Fitting a nanobody to a charged face of a PBS lyase

Charged side chains are comfortable in water, and a binder that covers them has to replace the hydrogen bonds it takes away. That is the problem posed by this site on a PBS lyase from Archangiaceae, where strands and nearby loops mix acidic and basic residues with hydrophobic ones. The binder is a 124-residue nanobody, which reaches the site with its three variable loops, CDR1, CDR2 and CDR3.

Target sequence: MRHSVKRCALSLIALLSWGAASTTLAQVDSRTASLSRQLGQGMEPGARSRAASGLGASDDPEALGPLCEGLKDTSEQVRAAAAQALGVLKEVAGVECLKARKGEPDSAARAAILASLKTLQSLKEQPPRFYVQLVDVKDRTGQLSPEVLRFTEARMRRKLSQMGAMVAPVRENKAAAQGVLRKYGVRGFRLQAEIHDTESGGLQVTMACISYPDQTLLGDVELHAAGAKPEDLLKVLAPRIIEEAADTFEWDT

Starting nanobody: QVQLVESGGGSVQAGGSLRLSCAASGSTLSRYNMAWFRQAPGKGREGVAVILADPFYADAVKGRFTISQDNAKNTLYLQMNSLKPEDTAMYYCAALRASGRRNPLDNTSSVAYWGQGTQVTVSS

Co-folded model of the target and the binder:
Amino acid sequence: MRHSVKRCALSLIALLSWGAASTTLAQVDSRTASLSRQLGQGMEPGARSRAASGLGASDDPEALGPLCEGLKDTSEQVRAAAAQALGVLKEVAGVECLKARKGEPDSAARAAILASLKTLQSLKEQPPRFYVQLVDVKDRTGQLSPEVLRFTEARMRRKLSQMGAMVAPVRENKAAAQGVLRKYGVRGFRLQAEIHDTESGGLQVTMACISYPDQTLLGDVELHAAGAKPEDLLKVLAPRIIEEAADTFEWDT
Amino acid sequence: QVQLVESGGGSVQAGGSLRLSCAASGSTLSRYNMAWFRQAPGKGREGVAVILADPFYADAVKGRFTISQDNAKNTLYLQMNSLKPEDTAMYYCAALRASGRRNPLDNTSSVAYWGQGTQVTVSS
């Protein structure tokens, strides 16, 4: 028997704590996928513009690609909406596609591009609060697709960025890393996440926190959730495990 | 129920090698992070190695010991090379909960399950 979600009666926690029931989205595209299709394939510029705005408001890093493609739309209204949505999404990687859009002929779309570039470049230029090397997520369940893992990593990176982290390169010598720490007066961390299945049919995410660049293991934290598809559980767990690590290891000190 | 059974212990002269194995029940390796601890006579249990996403080692064994696991065989390993008399101890396989703000090798509070142990004796 599948549990239905009562709009007015259920909290977010109740949805995550109940059985294997997936919500009404189990066999349909995700919200981001639906909006991306509308932006790419919608017949009317108004509908495409509303889809772009919805993607910007989604707080979903998966919206970045479709919005960058929207900058190439035949409709100036859609190009302007996509540009504005990139600024609302606040994914700093959007600077690249906004910069690539040179020679925009429409003044409103050009103004939206410049405004969003200003917003994202200001975010990029804020002094960092931490220096973080995020290692690729390890799947111990053996059942997650590479795409689910990539999106889980993207959500972790987004949360780190929102907290003011500067991301370290995957390869970096110790002296270079120490130079960054001295320049900004920040601490460095290496983060290693693993995903485990649980006896209840849910997922557990663990995250080891390592002092960087000296590579001293500081400890690890874990969170678990059940009652939805793995990819939906990870949408919640990915940002939460970053918060749990930050709290536990007192990154703000 | 989690069951952990160590094997591969024994006596060896200094400079020798041993490989310890830990047979784990069911889905233990997919559900827990695994570690080796040891207890020398008259001392408390101390962490030797843990396998998280990467392996981590106690300073006393870095470069000499290697932790690994084979999920298909449900088996955790400890390869011990260049053994010293100071390595003489009972070696325990352990399945861990998250340690929180403490290195899991620095205490036993994060251990959810212990094996029965296997003795390693290194003579001079």
């Amino acid at each position: 028997m599948r549990h239905s979600v009562k709009r007015c009666a259920l909290s977010l926690i109740a949805l995550l704590s109940w059985g294997a029931a997936s919500t009404t989205l189990a066999q349909v595209d995700s919200r981001t996928a639906s909006l991306s299709r509308q932006l790419g394939q919608g017949m009317e510029p108004g509908a495409r513009s509303r889809a772009a705005s919805g993607l910007g408001a989604s707080d979903d890093p998966e919206a970045l690609g479709p919005l960058c493609e929207g900058l190439k739309d035949t409709s100036e209204q859609v190009r302007a909406a996509a540009a504005q949505a990139l600024g609302v999404l606040k994914e700093v990687a959007g600077v690249e596609c906004l910069k690539a859009r040179k020679g925009e002929p429409d003044s409103a779309a050009r103004a939206a591009i410049l405004a969003s570039l200003k917003t994202l470049q200001s975010l990029k230029e804020q002094p960092p609060r931490f220096y973080v090397q995020l290692v690729d997520v390890k799947d111990r369940t053996g059942q997650l697709s590479p795409e689910v893992l990539r999106f889980t990593e993207a959500r972790m990176r987004r949360k780190l960025s929102q907290m003011g982290a500067m991301v370290a390169p995957v390869r970096e010598n110790k002296a270079a890393a120490q130079g960054v720490l001295r320049k900004y007066g920040v601490r460095g961390f290496r983060l290693q996440a693993e995903i485990h299945d649980t006896e209840s049919g849910g997922l557990q995410v663990t995250m080891a926190c390592i002092s960087y660049p000296d590579q001293t293991l500081l400890g690890d934290v874990e969170l678990h959730a059940a009652g939805a598809k793995p990819e939906d559980l990870l949408k919640v767990l990915a940002p939460r495990i970053i918060e749990e690590a930050a709290d536990t290891f007192e990154w703000d000190t | 129920q989690v069951q952990l059974v160590e094997s591969g212990g024994g006596s060896v002269q200094a400079g020798g090698s041993l490989r310890l194995s830990c047979a784990a029940s069911g889905s233990t390796l997919s559900r827990y992070n695994m570690a080796w601890f040891r207890q020398a006579p008259g001392k408390g249990r101390e962490g030797v190695a843990v396998i998280l996403a990467d392996p981590f080692y106690a300073d006393a064994v870095k470069g000499r010991f290697t932790i690994s696991q084979d999920n298909a065989k449900n088996t955790l390993y400890l390869q011990m090379n260049s053994l010293k008399p100071e390595d003489t101890a009972m070696y325990y396989c352990a399945a861990l909960r998250a340690s929180g703000r403490r290195n899991p090798l620095d205490n036993t509070s994060s251990v959810a399950y212990w094996g029965q142990g296997t003795q390693v004796t290194v003579s001079s």

The structures and binding effects described here all come from computer predictions, with nothing measured. Residues are numbered sequentially along each chain, without antibody numbering conventions. Each step mutates the nanobody and compares the result with the working design, the best one found up to that point.

What happens with Asn103→Ser in CDR3? The modelled interaction gets much stronger. Asn103 lay against the target's Leu217 and hydrogen bonded to the backbone there and at Leu218, while the smaller serine only grazes that stretch. Elsewhere, the binder's Arg102 and Ser30 gain backbone hydrogen bonds to the target's Leu218 and Asp197, respectively, and its Ser99 loses a side-chain bond to Asp220. The gain may come from the loops resettling, since serine's own contacts do not explain it. Ser103 enters the working design.

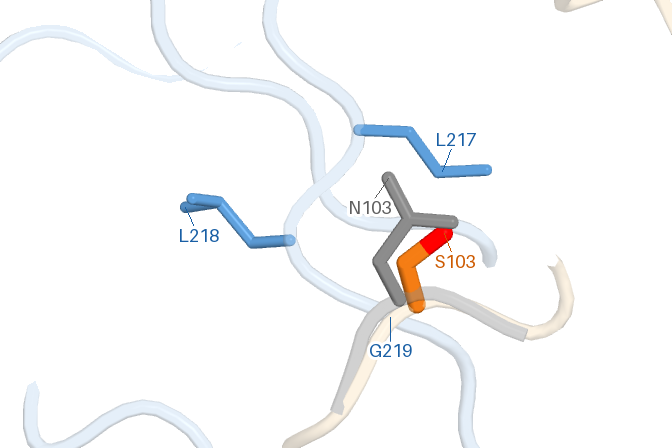
Asn103→Ser beside the target's Leu217, Leu218 and Gly219, with the old side chain in gray, the new one in orange and target residues in blue. Only one of the repeated predictions is pictured each time, with dashes for its possible hydrogen bonds; the text follows the consensus of the predictions, so the two can differ.

How does Ala98→Ser, in the same loop, fare? Predicted affinity decreases, and alanine stays. Both residues rest against the target's Asp220, Val221 and Glu222, with a backbone hydrogen bond to Glu222. The binder's Ser99 recovers its bond to Asp220, but Arg102 loses the one to Leu218. The added hydroxyl finds no partner on the target, so it may be costly to pull out of water.

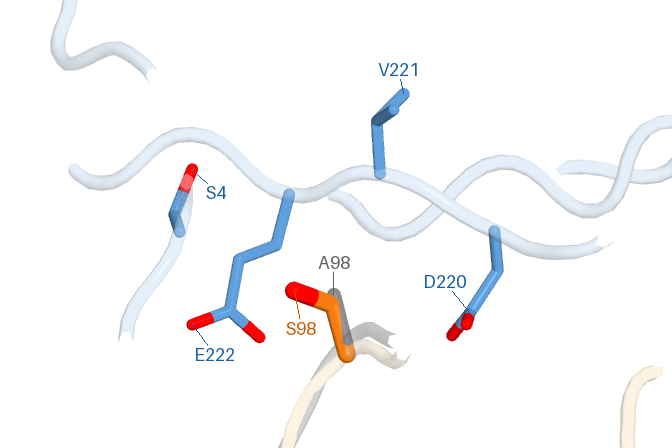
Ala98→Ser with the target's Asp220, Val221 and Glu222.

What about Ala53→Ile + Arg101→Pro? The pair is predicted to improve binding, and both are carried forward. In CDR2, isoleucine keeps alanine's contacts with the target's Gln192 and Glu194 and extends to Val135 and Lys138. In CDR3, proline touches only the target's Thr248, giving up arginine's contact with Phe249 and salt bridge to Glu250. The binder's Ser99 regains its bond to Asp220, while Asp54 loses a backbone bond to Gln192. Broader hydrophobic contact or a stiffer loop could each help, but neither mutation is tested alone.

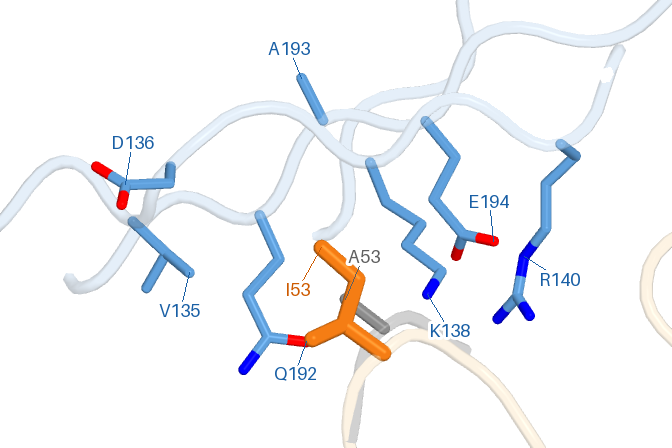
Ala53→Ile among the target's Val135, Lys138, Gln192 and Glu194.

How does Ala98→Ser do in this new background? It ranks far worse. Serine still sits against the target's Asp220, Val221 and Glu222, but this time the backbone hydrogen bond to Glu222 disappears. Losing in both backgrounds suggests that this spot suits a small nonpolar side chain, despite the acids around it. Ala98 remains.

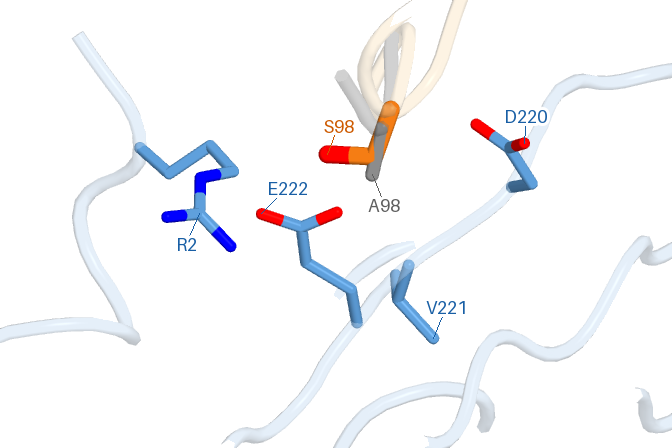
Ala98→Ser in the updated design, next to the target's Asp220, Val221 and Glu222.

And the reversal, Ser103→Asn? Predicted affinity is essentially unchanged, so serine is kept. Asparagine restores closer contact with the target's Leu217, while the binder's Ser99 loses its side-chain bond to Asp220. Serine's large earlier advantage therefore seems to depend on the rest of the design.

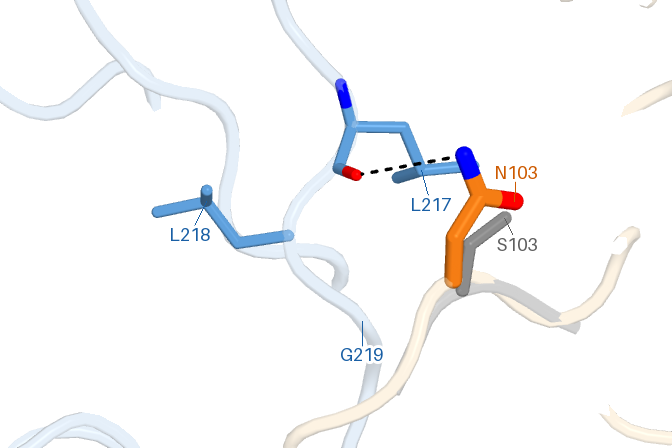
Ser103→Asn alongside the target's Leu217, Leu218 and Gly219.

What does Phe56→Lys do in CDR2? The modelled interaction gets much weaker, and phenylalanine stays. Its ring covers the target's Ile210 and Leu217, a hydrophobic patch with little to offer a charged amine. The lysine variant cannot be placed reliably on the target, so this mismatch is a likely explanation with no new contacts to confirm it.

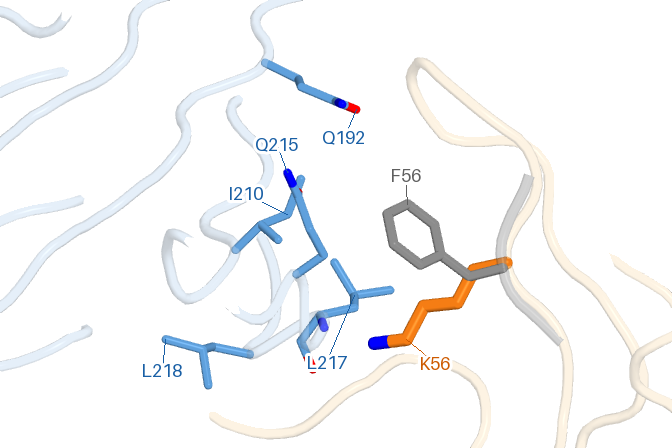
Phe56→Lys, laid onto the earlier design's pose, near the target's Ile210 and Leu217.

What follows from Asn33→Glu in CDR1? Predicted affinity falls sharply. The neutral amide of Asn33 hydrogen bonds to the target's Glu194 and His196. Glutamate loses those bonds and brings a negative charge close to the target's Glu194 and Asp220, where repulsion probably adds to the cost. The working design keeps asparagine.

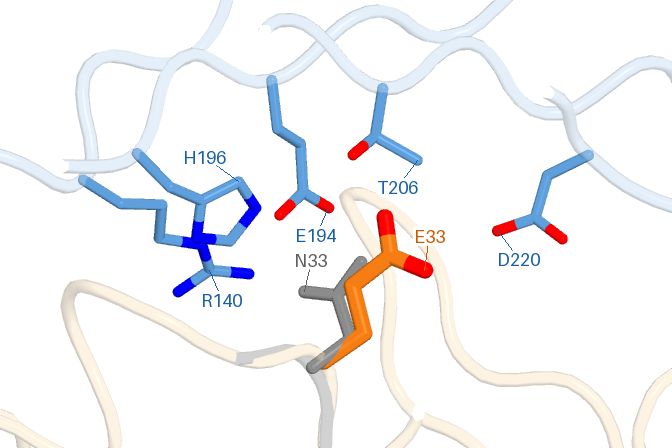
Asn33→Glu facing the target's Glu194, His196 and Asp220.

How about a larger aromatic ring, with Phe56→Trp? This is predicted to impair binding severely, and Phe56 is retained. As with lysine, the variant's position on the target is uncertain. Tryptophan could in principle cover the target's Ile210 and Leu217, so the result suggests that size and shape matter at this patch along with hydrophobicity.

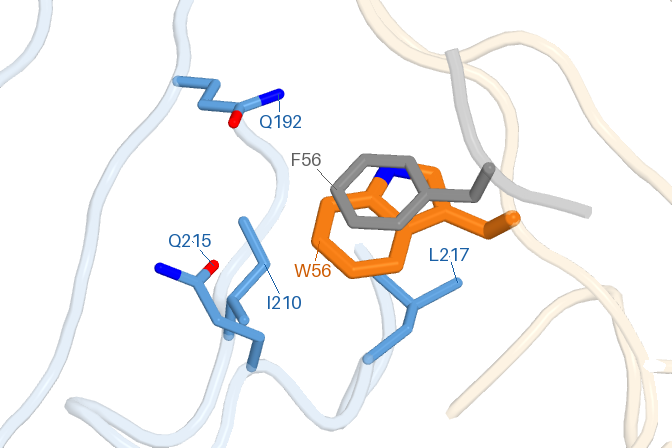
Phe56→Trp near the target's Gln192, Ile210, Gln215 and Leu217.

Where does Arg31→Pro + Arg97→Asp lead? The variant ranks far worse, and neither mutation is kept. Arg31 in CDR1 lay along the target's Asp197 and Glu199, whereas proline only brushes His196 and Gln204. Arg97 in CDR3 skimmed the target's Glu222, and aspartate makes no lasting contact. The binder's Asn33 trades its bond to Glu194 for one to Asp220, Leu52 loses its backbone bond to Arg140, and Ile53 leaves Val135. Removing positive charge near target acids may hurt, as may constraining CDR1, but the two mutations' effects cannot be separated.

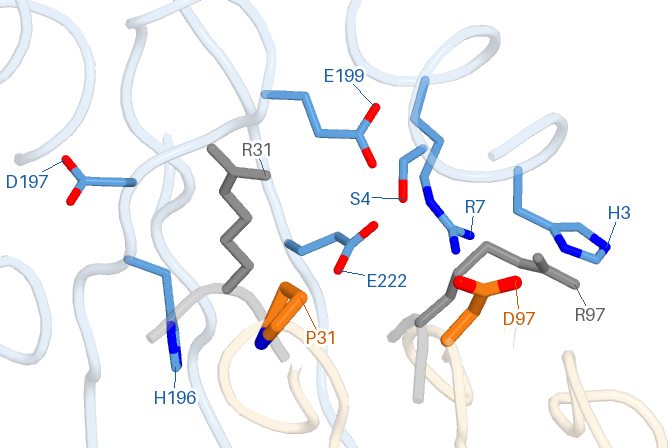
Arg31→Pro + Arg97→Asp with the target's His196, Asp197, Glu199 and Glu222.

What comes of Ser30→Tyr in CDR1? Predicted affinity is lower, so serine stays. The backbone hydrogen bond to the target's His196 survives, but the ring adds no contact, and the binder's Asn33 loses its bond to Glu194. Accommodating the rigid ring may shift the loop enough to disturb that neighbor.

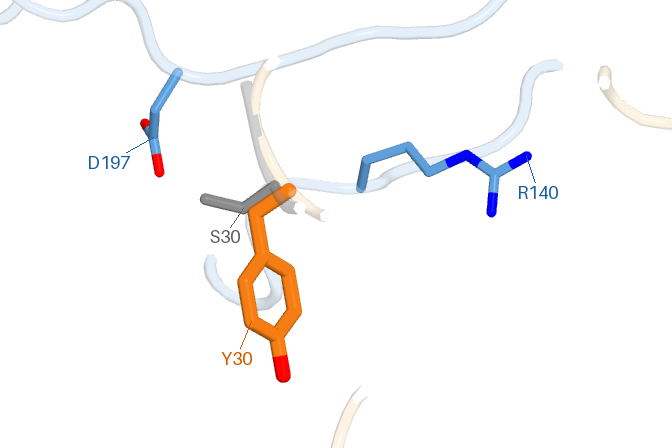
Ser30→Tyr near the target's Arg140 and Asp197.

And Ser30→Thr at the same position? It ranks about the same and is not adopted. Threonine makes only glancing contact with the target's Arg140, His196 and Asp197, without serine's backbone bond to His196. That bond appears to be dispensable.

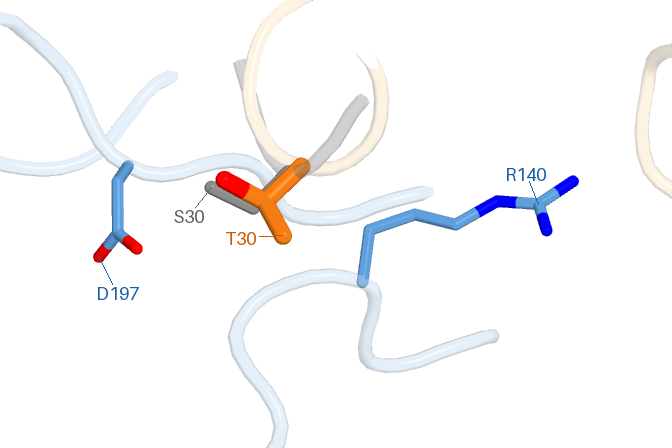
Ser30→Thr beside the target's Arg140 and Asp197.

What does a positive charge do there, with Ser30→Arg? The modelled interaction is about as strong as before, and Ser30 remains. Arginine gives up the bond to the target's His196, reaches Thr141 and forms a salt bridge with Asp197. The new pairing may merely offset the cost of dehydrating the charges and holding a long side chain still.

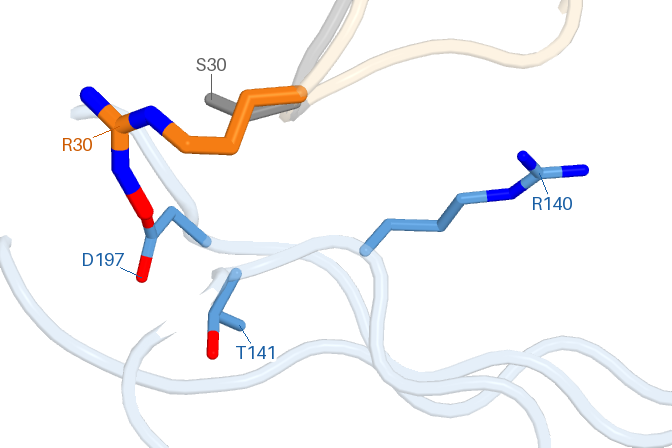
Ser30→Arg with the target's Arg140, Thr141 and Asp197.

How does the design respond to Asp54→Asn in CDR2? Predicted affinity decreases. Asparagine has nearly the same shape and still hydrogen bonds to the target's Gln192, but it cannot make aspartate's salt bridge with Arg190. The target's Arg140 also changes partners, leaving the binder's Leu52 for Leu29, Tyr32 and Asn33, and Ile53 loses contact with Val135. The negative charge seems to help hold CDR2 in place, and Asp54 stays.

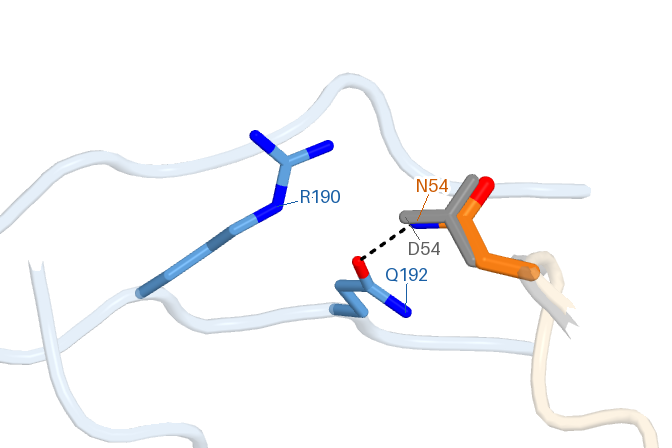
Asp54→Asn opposite the target's Arg190 and Gln192.

What is the effect of Leu52→Phe, also in CDR2? The modelled interaction gets stronger. Phenylalanine preserves leucine's backbone hydrogen bond to the target's Arg140 and its contact with Leu217, and spreads onto Ala208 and Asp220. The binder's Ile53 and Asp54 also gain backbone bonds to Gln192. The broader ring plausibly fills the space over the strands and seats the loop more snugly. Phe52 joins the working design.

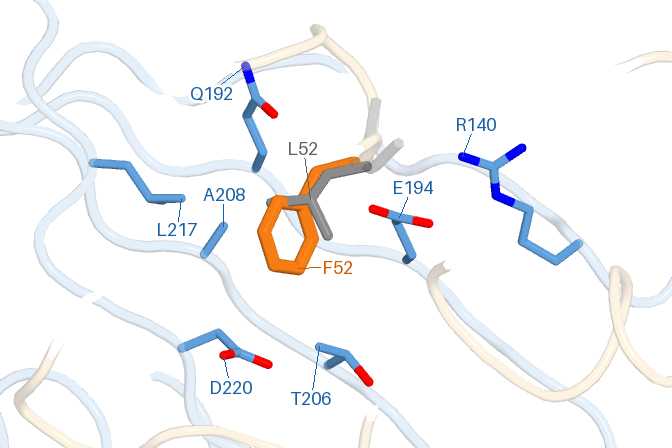
Leu52→Phe among the target's Arg140, Ala208, Leu217 and Asp220.

What happens when CDR3 takes Gly100→Glu? Predicted affinity is much lower, and glycine stays. Gly100 makes a backbone-to-backbone hydrogen bond with the target's Asp220, while glutamate hardly reaches that residue. The binder's Ser99 also loses backbone and side-chain bonds to Asp220. The new charge may be repelled, or the loop may need a conformation that only glycine adopts easily.

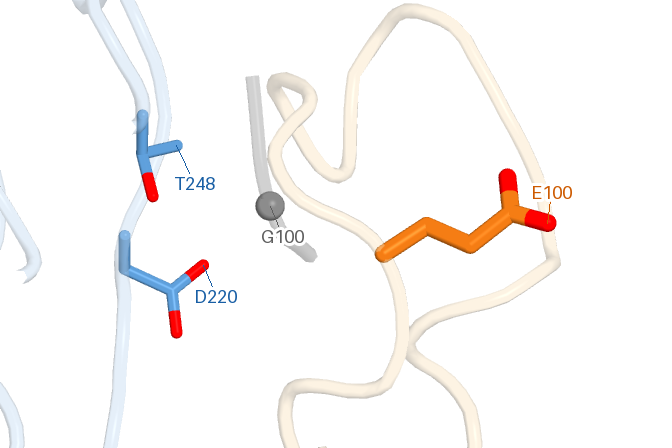
Gly100→Glu near the target's Asp220 and Thr248.

How does Asp54→Gln compare? It is predicted to impair binding, so aspartate is kept. Glutamine still touches the target's Gln192 but no longer hydrogen bonds to it, and the salt bridge with Arg190 becomes a plain hydrogen bond. The binder's Asn33 loses its bond to His196, and Ile53 loses both its Val135 contact and its backbone bond to Gln192. Both neutral amides fall short, which points to the value of the charge.

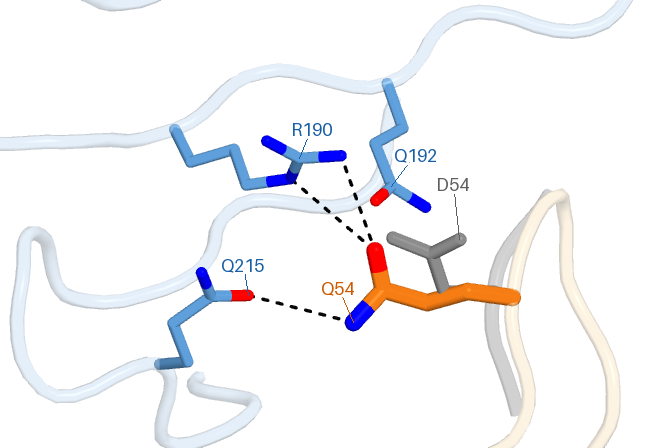
Asp54→Gln with the target's Arg190, Gln192 and Gln215.

And a shorter acid, Gly100→Asp? This ranks far worse, and Gly100 is retained. Aspartate only grazes the target's Arg7 and Asp220. As with glutamate, the backbone bond to Asp220 goes, along with bonds from the binder's Ser99. Since both replacements are acidic, they cannot distinguish charge repulsion from a need for glycine itself.

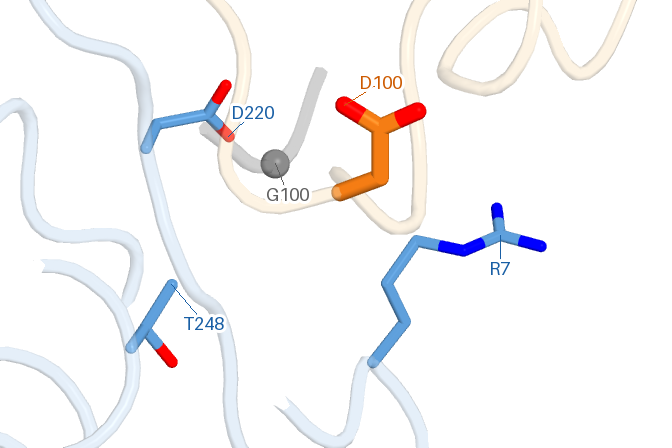
Gly100→Asp near the target's Arg7, Asp220 and Thr248.

The best design overall carries Leu52→Phe + Ala53→Ile + Arg101→Pro + Asn103→Ser. It ranks far better than the starting nanobody, and its interface is predicted with confidence.

Final nanobody: QVQLVESGGGSVQAGGSLRLSCAASGSTLSRYNMAWFRQAPGKGREGVAVIFIDPFYADAVKGRFTISQDNAKNTLYLQMNSLKPEDTAMYYCAALRASGPRSPLDNTSSVAYWGQGTQVTVSS

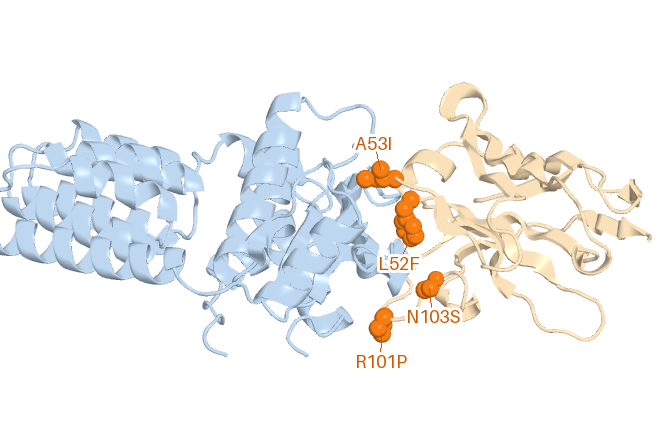
The whole final complex, with the target in pale blue, the binder in pale orange and side chains that differ from the start as orange spheres.

For this target, the predictions favor a CDR2 that combines well-fitted hydrophobic side chains with a negative charge. That means phenylalanine at binder position 52 over the target's Ala208 and Leu217, phenylalanine at 56 over Ile210 and Leu217, and aspartate at 54 facing Arg190 and Gln192. Isoleucine at 53 fits as well, though its benefit appears only together with Pro101.

In CDR3, they favor small residues that let the backbone lie along the target's strand from Asp220 to Glu222: alanine at 98, serine at 99 and glycine at 100. Position 103 takes serine or asparagine once Ile53 and Pro101 are present. In CDR1, they favor neutral Asn33 bonding to the target's Glu194 and His196, while position 30 accepts serine, threonine or arginine.

The choices to avoid, by the same predictions, are acids at binder positions 33 and 100, neutral amides at 54, lysine or tryptophan at 56, serine at 98, tyrosine at 30, and the combination of proline at 31 with aspartate at 97.